Substitutions in a nanobody directed at a DUF507 family protein

The target was a DUF507 family protein from Nitrospirota, possibly a single domain of it. The site lay on helices that combined methionine, leucine and phenylalanine side chains with acidic and basic ones.

Target sequence: MRLNKVRVHHLAVSVIERLQSSGLVQIQGKPEVVIQKLETAILSELQVEDRLNADVREMLKQFEREFAEGRADYQKMFTMVKQKLIKDRGIIL

Starting binder, a nanobody (VHH) of 122 residues: EVQLLESGGGEVQPGGSLRLSCAASGFTISTAMMSWYRQAPGKQREWVSTILEDDATTYAESVKGRFTISRDNAKNTLYLQMSSLRAEDTAVYYCAKRRYDPYNPRSGPPSWGQGTLVTVKP

The two are predicted to dock like this:
Amino acid sequence: MRLNKVRVHHLAVSVIERLQSSGLVQIQGKPEVVIQKLETAILSELQVEDRLNADVREMLKQFEREFAEGRADYQKMFTMVKQKLIKDRGIIL
Amino acid sequence: EVQLLESGGGEVQPGGSLRLSCAASGFTISTAMMSWYRQAPGKQREWVSTILEDDATTYAESVKGRFTISRDNAKNTLYLQMSSLRAEDTAVYYCAKRRYDPYNPRSGPPSWGQGTLVTVKP
Repeated sequence: MRLNKVRVHHLAVSVIERLQSSGLVQIQGKPEVVIQKLETAILSELQVEDRLNADVREMLKQFEREFAEGRADYQKMFTMVKQKLIKDRGIIL
Repeated sequence: EVQLLESGGGEVQPGGSLRLSCAASGFTISTAMMSWYRQAPGKQREWVSTILEDDATTYAESVKGRFTISRDNAKNTLYLQMSSLRAEDTAVYYCAKRRYDPYNPRSGPPSWGQGTLVTVKP
């Protein structure tokens, strides 16, 4: 993922500015607080998938020897386990 | 306690077919990651195939297109359908239960069966 904190901040600013200018949102209070809350929400959502991917990698350690010879199947098994974990945990991506 | 019992091995000619079975007790195979392994004489045990709950499957390159892993959840039994058998497929075949816990991702050792011998005659 190429979205870092600086880019997420600029995205949050842009979204809030466009919603205000279009009349879709009225911000009561300081815009910086709303922007920070949006930025935090975006980062949290981006981190959900990162944490999921880390958990999948941890589960795949039980196949570490197997992947030394069958490296072509790692990506397929990663996808398979990730989808099962999404289903079993009830994650919406 | 987890128990795995393989059967269906035997002698077969090159190009022939066999279906291996693994009867599971002590757990429900539909909720586990199940695998087949094999060990040829003098070699280390190698992975053959894995199946997940959703019937999603993956295979070692050496067996792709020739072997099919499947299960019958009603019989709590795992299968390996082997076809186009070759001399290098001669091995003791093992059924394995892999560790799966959606809330504890730590890996651990598999539970093994006793194995069933497959011999492909030259």

All structures were computer models, and each outcome was a prediction drawn from them rather than a measurement. Residues were numbered sequentially along each chain, without an antibody numbering scheme. Each step altered the best binder so far, called the reference, and was compared with it.

1. Binder Met33, in CDR1, was changed to Leu, and Arg99, in CDR3, to Lys. Neither original residue had assignable contacts, because the starting design had no reliable placement on the target. The variant ranked far higher and became the reference, carrying both substitutions forward. Leu33 lay against target Phe63, and the backbone of Lys99 formed a hydrogen bond to target Gln62. A branched hydrocarbon plausibly suited the aromatic ring, but the gain could not be assigned to either substitution alone.

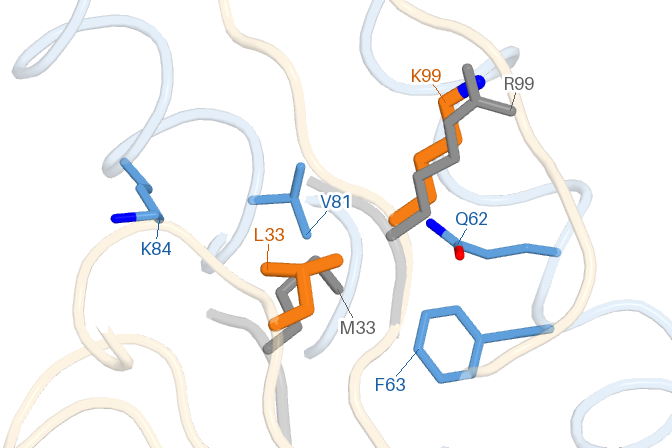
Met33 to Leu and Arg99 to Lys, with old side chains in gray, new ones in orange, and target Gln62, Phe63, Val81 and Lys84 in blue. Dashes in these pictures mark polar contacts in a single prediction; only those that persist from model to model count as bonds in the text.

2. Binder Tyr100, in CDR3, was changed to His. The tyrosine had rested against target Met59, Lys84, Leu85 and Asp88, and hydrogen-bonded to that aspartate. By the model, the variant was far less likely to bind. It could no longer be placed with confidence, perhaps because the smaller, more polar ring could not both cover this patch and reach the carboxylate.

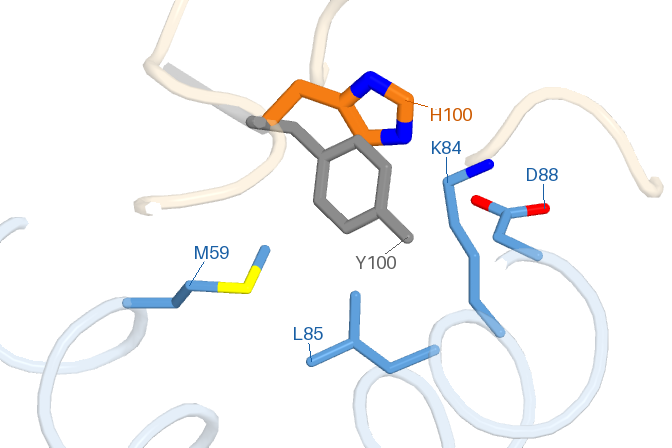
Tyr100 to His, with target Met59, Lys84, Leu85 and Asp88.

3. The substitution Tyr100 to Val replaced the same binder ring, beside target Met59 and Leu85, with a short aliphatic group. This design ranked far lower and had no dependable binding geometry. Valine was hydrophobic but offered neither the reach nor the hydroxyl of tyrosine, which probably accounted for the loss.

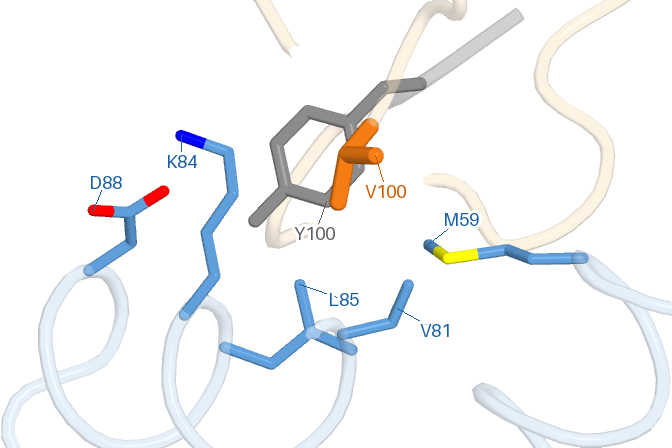
Tyr100 to Val, with target Met59, Val81, Lys84, Leu85 and Asp88.

4. Binder Pro102, in CDR3, was changed to Leu. The proline had contacted target Asp88, while its backbone hydrogen-bonded to target Arg89. The variant ranked far below the reference, and its contacts could not be established. Because proline restricts the backbone, its removal may have loosened the loop shape that presented these groups to the target.

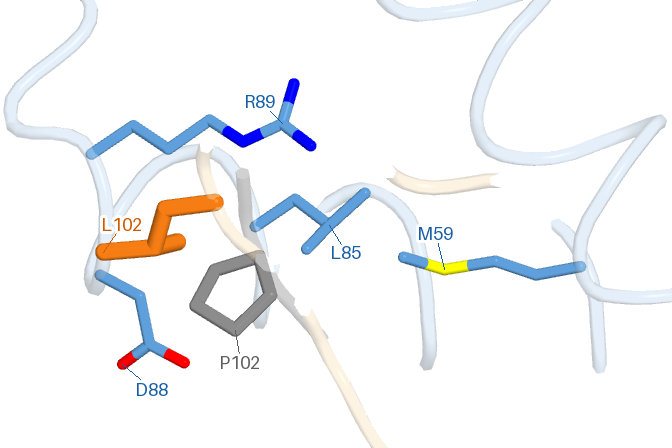
Pro102 to Leu, with target Met59, Leu85, Asp88 and Arg89.

5. Binder Ser30, a CDR1 residue that only grazed target Lys84, was changed to Gln. The design ranked lower. Glutamine made the same marginal contact, while elsewhere binder Tyr103 gained packing against target Arg89 and binder Leu52 lost contact with target Val81. These small rearrangements did not clearly explain the decline.

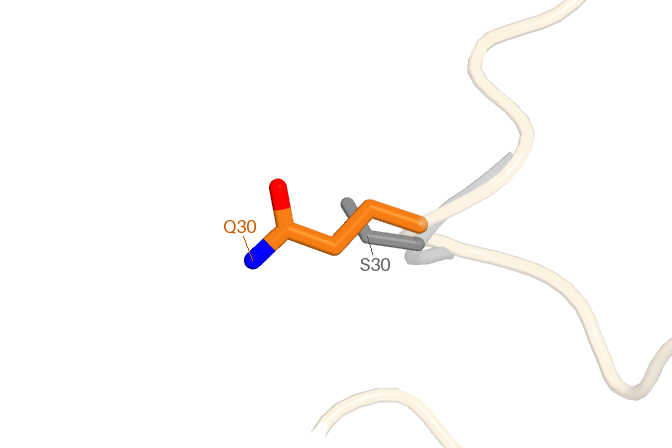
Ser30 to Gln, with no target residue near enough to be drawn.

6. Binder Lys99, whose backbone hydrogen-bonded to target Gln62, was changed to Asn. Binding became far less likely, by the model, and no reliable complex emerged. A backbone bond does not in itself require lysine, so the contact left the result unexplained; an effect on CDR3 conformation was one possibility.

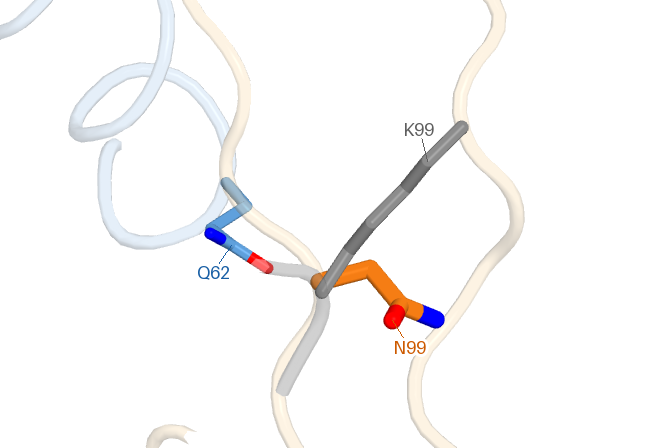
Lys99 to Asn, superimposed on the reference pose, with target Gln62.

7. Two binder substitutions were combined, Ala56 to Ser in CDR2 and Tyr100 to Phe in CDR3. The alanine had touched target Met80, and the tyrosine had supplied packing and a hydrogen bond to target Asp88. The pair ranked far lower, with no settled position on the target. Either a new hydroxyl beside the methionine or a missing one beside the aspartate could have been responsible, and this step did not distinguish them.

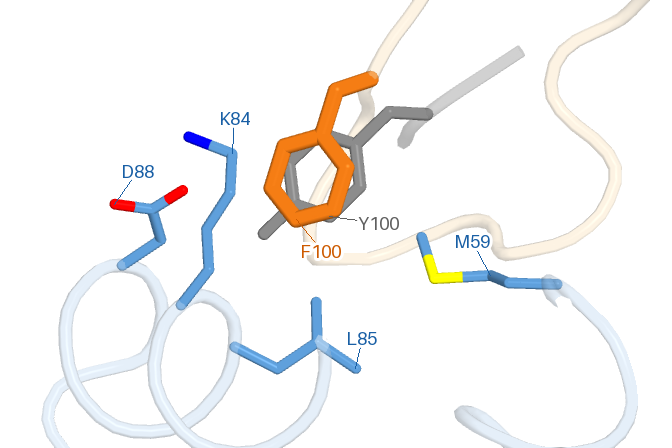
Tyr100 to Phe, with target Met59, Lys84, Leu85 and Asp88.

8. Binder Tyr100, which spanned target Met59, Lys84, Leu85 and Asp88, was changed to Gln. The model judged this variant far less likely to bind and could not position it reliably. Glutamine can donate a hydrogen bond, but its flexible side chain probably made a poor replacement for a broad, rigid ring with a polar tip.

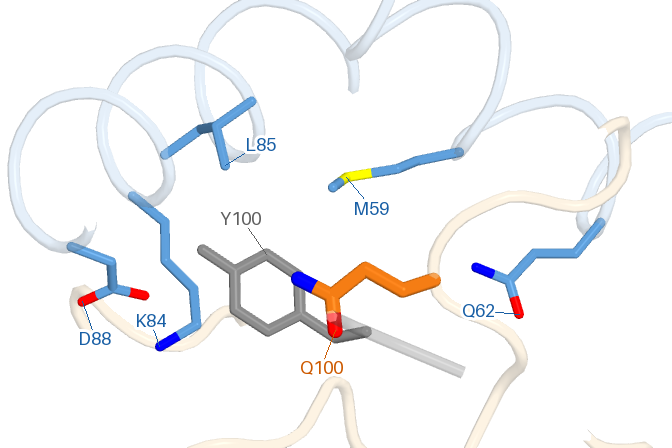
Tyr100 to Gln, superimposed on the reference pose, with target Met59, Gln62, Lys84, Leu85 and Asp88.

9. Binder Leu52, in CDR2, was changed to Tyr, and Ser107, in CDR3, to His. The leucine had nestled against target Met80, Val81 and Lys84, and the serine against target Lys61 and Gln62. The variant ranked lower. It adopted a different pose, in which Tyr52 contacted target Lys61 and hydrogen-bonded to target Glu64, while His107 had no consistent partner. One or both larger side chains may have fitted poorly in the previous arrangement.

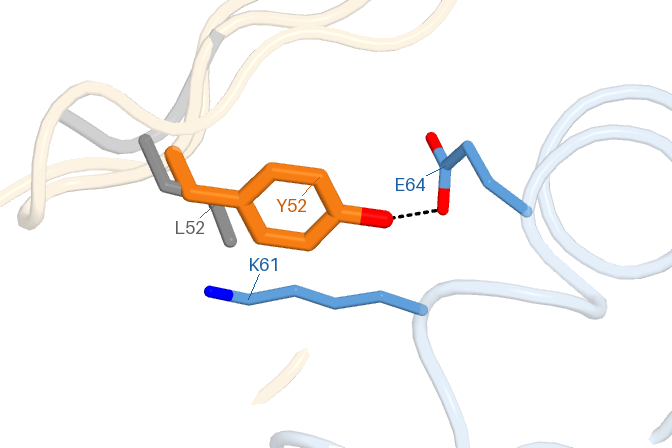
Leu52 to Tyr, with the earlier binder superimposed on the new pose beside target Lys61 and Glu64.

10. The binder substitution Tyr100 to Phe was made alone, keeping the ring that lay on target Met59 and Leu85 but deleting the hydroxyl near target Asp88. It ranked far lower and yielded no trustworthy pose. This substitution was therefore sufficient for a loss like that in step 7. The result suggested that aromatic packing was not enough here without the hydrogen bond to the aspartate.

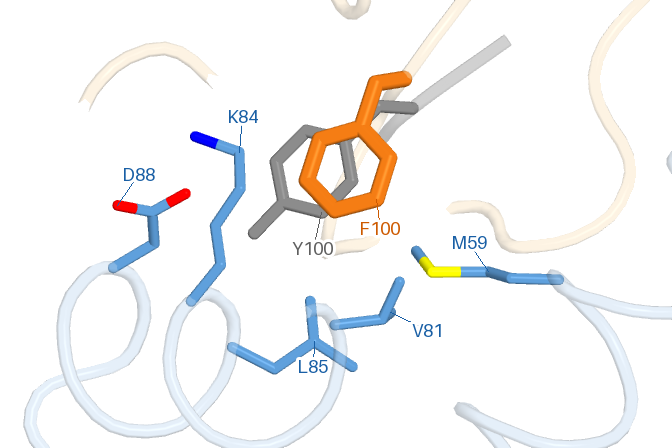
Tyr100 to Phe, with target Met59, Val81, Lys84, Leu85 and Asp88.

11. Within the binder's CDR3, Lys99 was changed to Ser and Gly108 to His. The lysine backbone had bonded to target Gln62, which the glycine only brushed. By the model, the design was far less likely to bind, and its placement was uncertain. Glycine permits backbone angles that other residues disfavor, so the loop may have been distorted, although the loss of the lysine could equally have contributed.

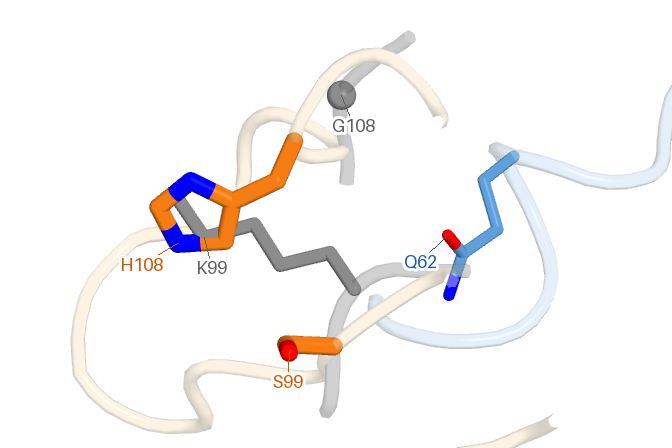
Lys99 to Ser and Gly108 to His, superimposed on the reference pose, with target Gln62.

12. Binder Thr57, in CDR2, was changed to Met. Its backbone had formed a hydrogen bond to target Lys76. The variant ranked far lower. Met57 lacked that bond and made only glancing contact with target Lys76 and Met80, although packing appeared between binder Glu53 and target Lys84 and between binder Tyr103 and target Arg89. The β-branched threonine may have helped to hold the backbone in position for bonding.

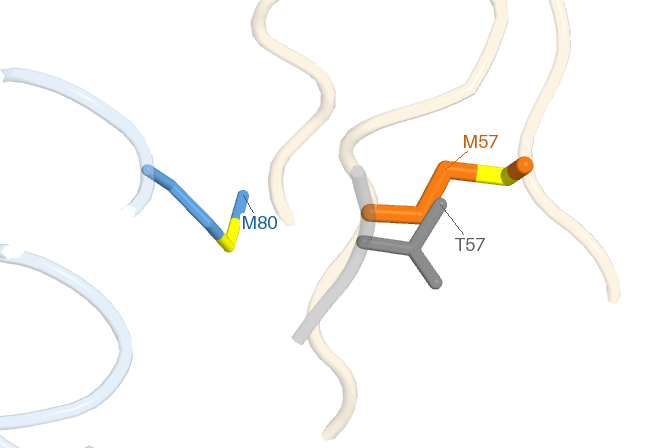
Thr57 to Met, with target Met80.

13. Binder Leu33 was changed to Asn, and Arg98, in CDR3, to Ser. The leucine had touched target Phe63. The arginine had lain along target Gln62 and Phe63, hydrogen-bonded to the backbone of that glutamine and formed a salt bridge with target Glu66. Together the substitutions ranked far lower, leaving no well-defined interface. Both put small polar groups where nonpolar surface had covered the target's phenylalanine, a plausible cause, but their effects were not separated.

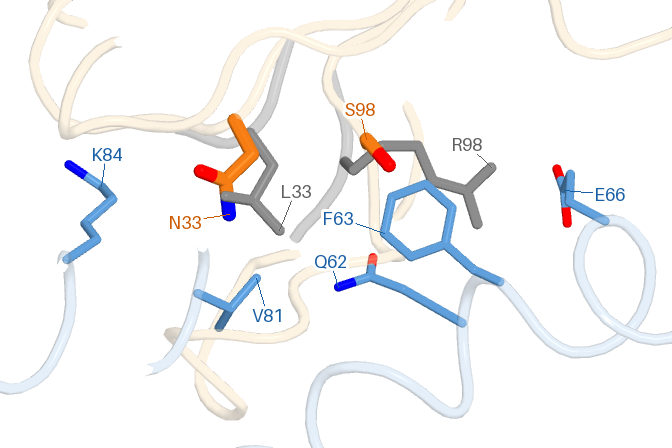
Arg98 to Ser and Leu33 to Asn, superimposed on the reference pose, with target Gln62, Phe63, Glu66, Val81 and Lys84.

14. Binder Pro105, a CDR3 residue seated against target Asp55, Glu58 and Met59, was changed to Glu. The model found binding far less likely and gave no reliable orientation. A carboxylate would probably have been repelled by the two acidic neighbors, and the loop may also have lost the rigidity supplied by proline.

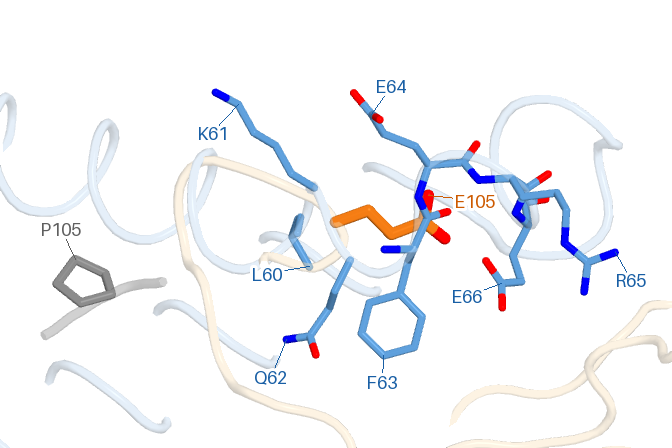
Pro105 to Glu, superimposed on the reference pose, with target residues Leu60 through Glu66.

15. Binder Tyr103, in CDR3, was changed to Phe. The tyrosine had hydrogen-bonded to the backbone of target Asp88. This variant ranked far below the reference and could not be confidently located on the target. Since only the hydroxyl had been removed, its hydrogen bond probably helped to anchor the loop.

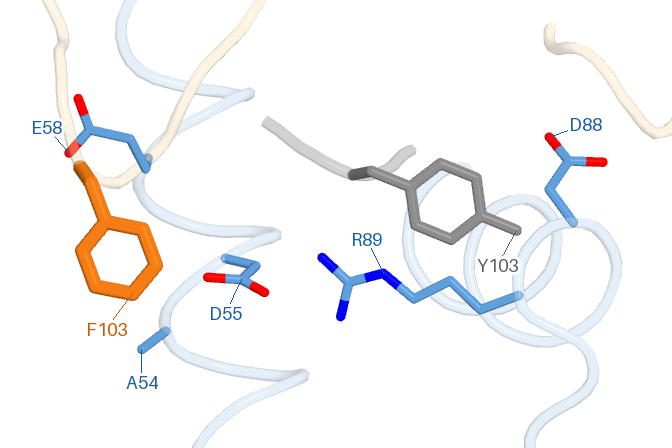
Tyr103 to Phe, superimposed on the reference pose, with target Ala54, Asp55, Glu58, Asp88 and Arg89.

16. Binder Tyr100, the partner of target Met59, Lys84, Leu85 and Asp88, was changed to Ile. A far lower ranking followed, with no dependable contacts. Isoleucine lacked both ring and hydroxyl, and the series at this position suggested that the site needed the length, flat surface and hydrogen bond of tyrosine together.

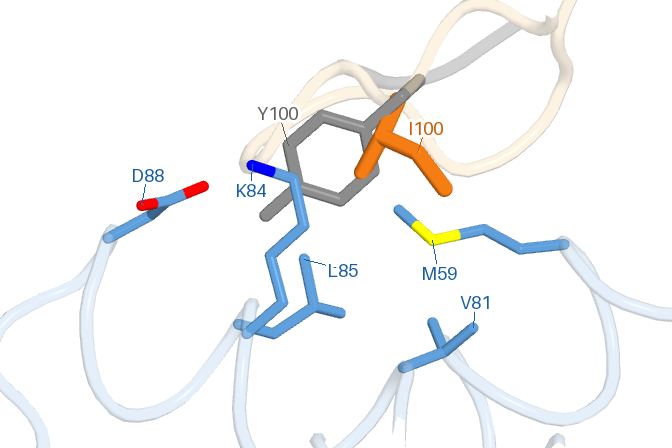
Tyr100 to Ile, with target Met59, Val81, Lys84, Leu85 and Asp88.

17. Adjacent residues of the binder's CDR2 were changed, Ala56 to Ile and Thr57 to Tyr. The alanine had contacted target Met80, and the threonine backbone had bonded to target Lys76. The design was far less likely to bind, by the model, and lacked a credible pose. Added bulk may have crowded the methionine or displaced the backbone, but neither substitution was tested alone.

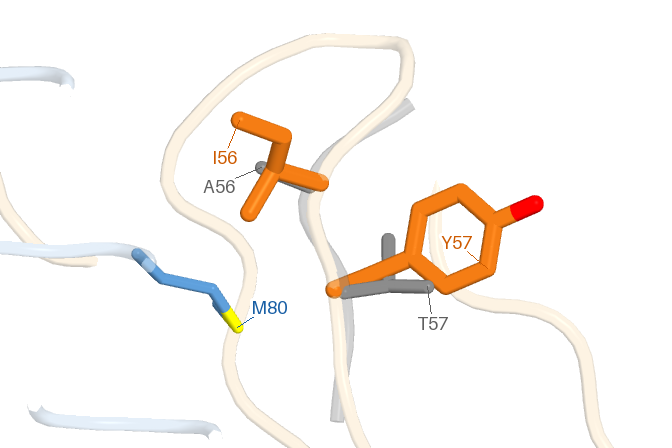
Ala56 to Ile and Thr57 to Tyr, superimposed on the reference pose, with target Met80.

18. Binder Tyr100 to Phe was paired with Ser107 to Ala. The tyrosine had bonded to target Asp88, and the serine had touched target Lys61 and Gln62. The combination ranked far lower, and its binding geometry was unresolved. Phe100 alone had behaved likewise, so the step showed only that Ala107 did not compensate for it.

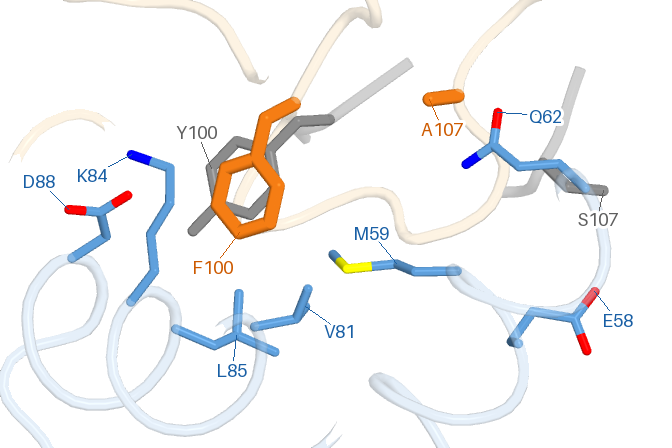
Tyr100 to Phe and Ser107 to Ala, with target Glu58, Met59, Gln62, Val81, Lys84, Leu85 and Asp88.

19. Binder Arg98 was changed to Phe. The arginine had contacted target Gln62 and Phe63, with a hydrogen bond to the glutamine's backbone and a salt bridge to target Glu66. The variant ranked higher and became the reference. The pose shifted, and Phe98 settled among target Met59, Leu60, Gln62, Phe63, Met77 and Val81. In the binder framework, Arg45 gained packing and a salt bridge with target Glu66, while Tyr37 lost its hydrogen bond to that glutamate and gained contact with target Phe63. Binder Leu33 no longer touched target Phe63, nor binder Glu46 target Arg71. Burial of the ring in a largely hydrophobic patch probably outweighed these losses, particularly as another arginine took over the salt bridge.

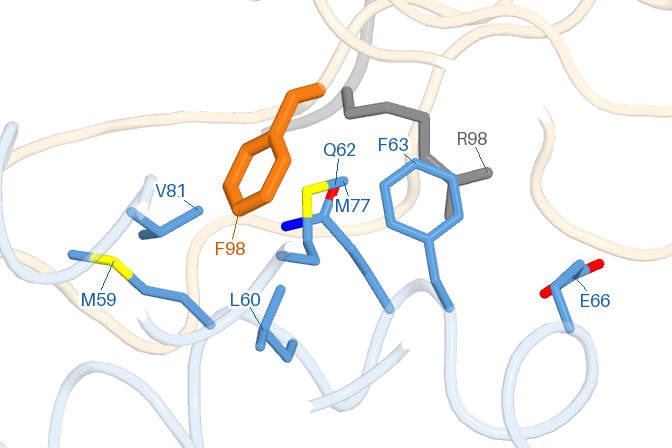
Arg98 to Phe, with target Met59, Leu60, Gln62, Phe63, Glu66, Met77 and Val81.

The best design overall came from step 19 and carried Met33 to Leu, Arg98 to Phe and Arg99 to Lys. It ranked far higher than the starting design, and its interface was predicted with moderate confidence.

Final sequence: EVQLLESGGGEVQPGGSLRLSCAASGFTISTALMSWYRQAPGKQREWVSTILEDDATTYAESVKGRFTISRDNAKNTLYLQMSSLRAEDTAVYYCAKFKYDPYNPRSGPPSWGQGTLVTVKP

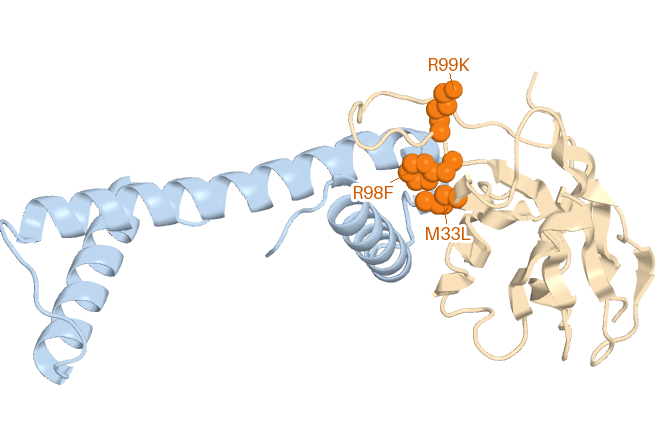
The whole final complex, with the target in pale blue, the binder in pale orange and the side chains that differed from the start as orange spheres.

Overall, the predictions favored a binder that covered the target's hydrophobic surface with CDR3 and secured it with polar contacts. At binder position 98, phenylalanine was preferred to arginine for the patch around target Met59, Phe63, Met77 and Val81. Binder positions 100 and 103 called for tyrosine, apparently to hydrogen-bond with target Asp88 and its backbone, and positions 102 and 105 for proline. Binder Leu33 and Lys99 were favored as a pair, although only the lysine kept its contact in the final model.

In the binder's CDR2, the favored design retained Leu52 against target Met80 and Lys84, along with the compact Ala56 and Thr57. Framework residues Tyr37 and Trp112 of the binder also covered target Phe63. Salt bridges joined binder Arg45, Glu53, Asp54, Glu61 and Arg106 to target Glu66, Lys84, Lys87, Lys76 and Glu58, respectively, although none of these framework or salt-bridging binder residues was tested by substitution.

The predictions argued against removing the hydroxyl of binder Tyr100 or Tyr103, replacing Pro102 or Pro105, or shortening Lys99. With less certainty about the cause, they also disfavored an acidic side chain facing target Asp55 and Glu58, small polar residues over target Phe63, and added bulk at binder positions 52, 56 and 57.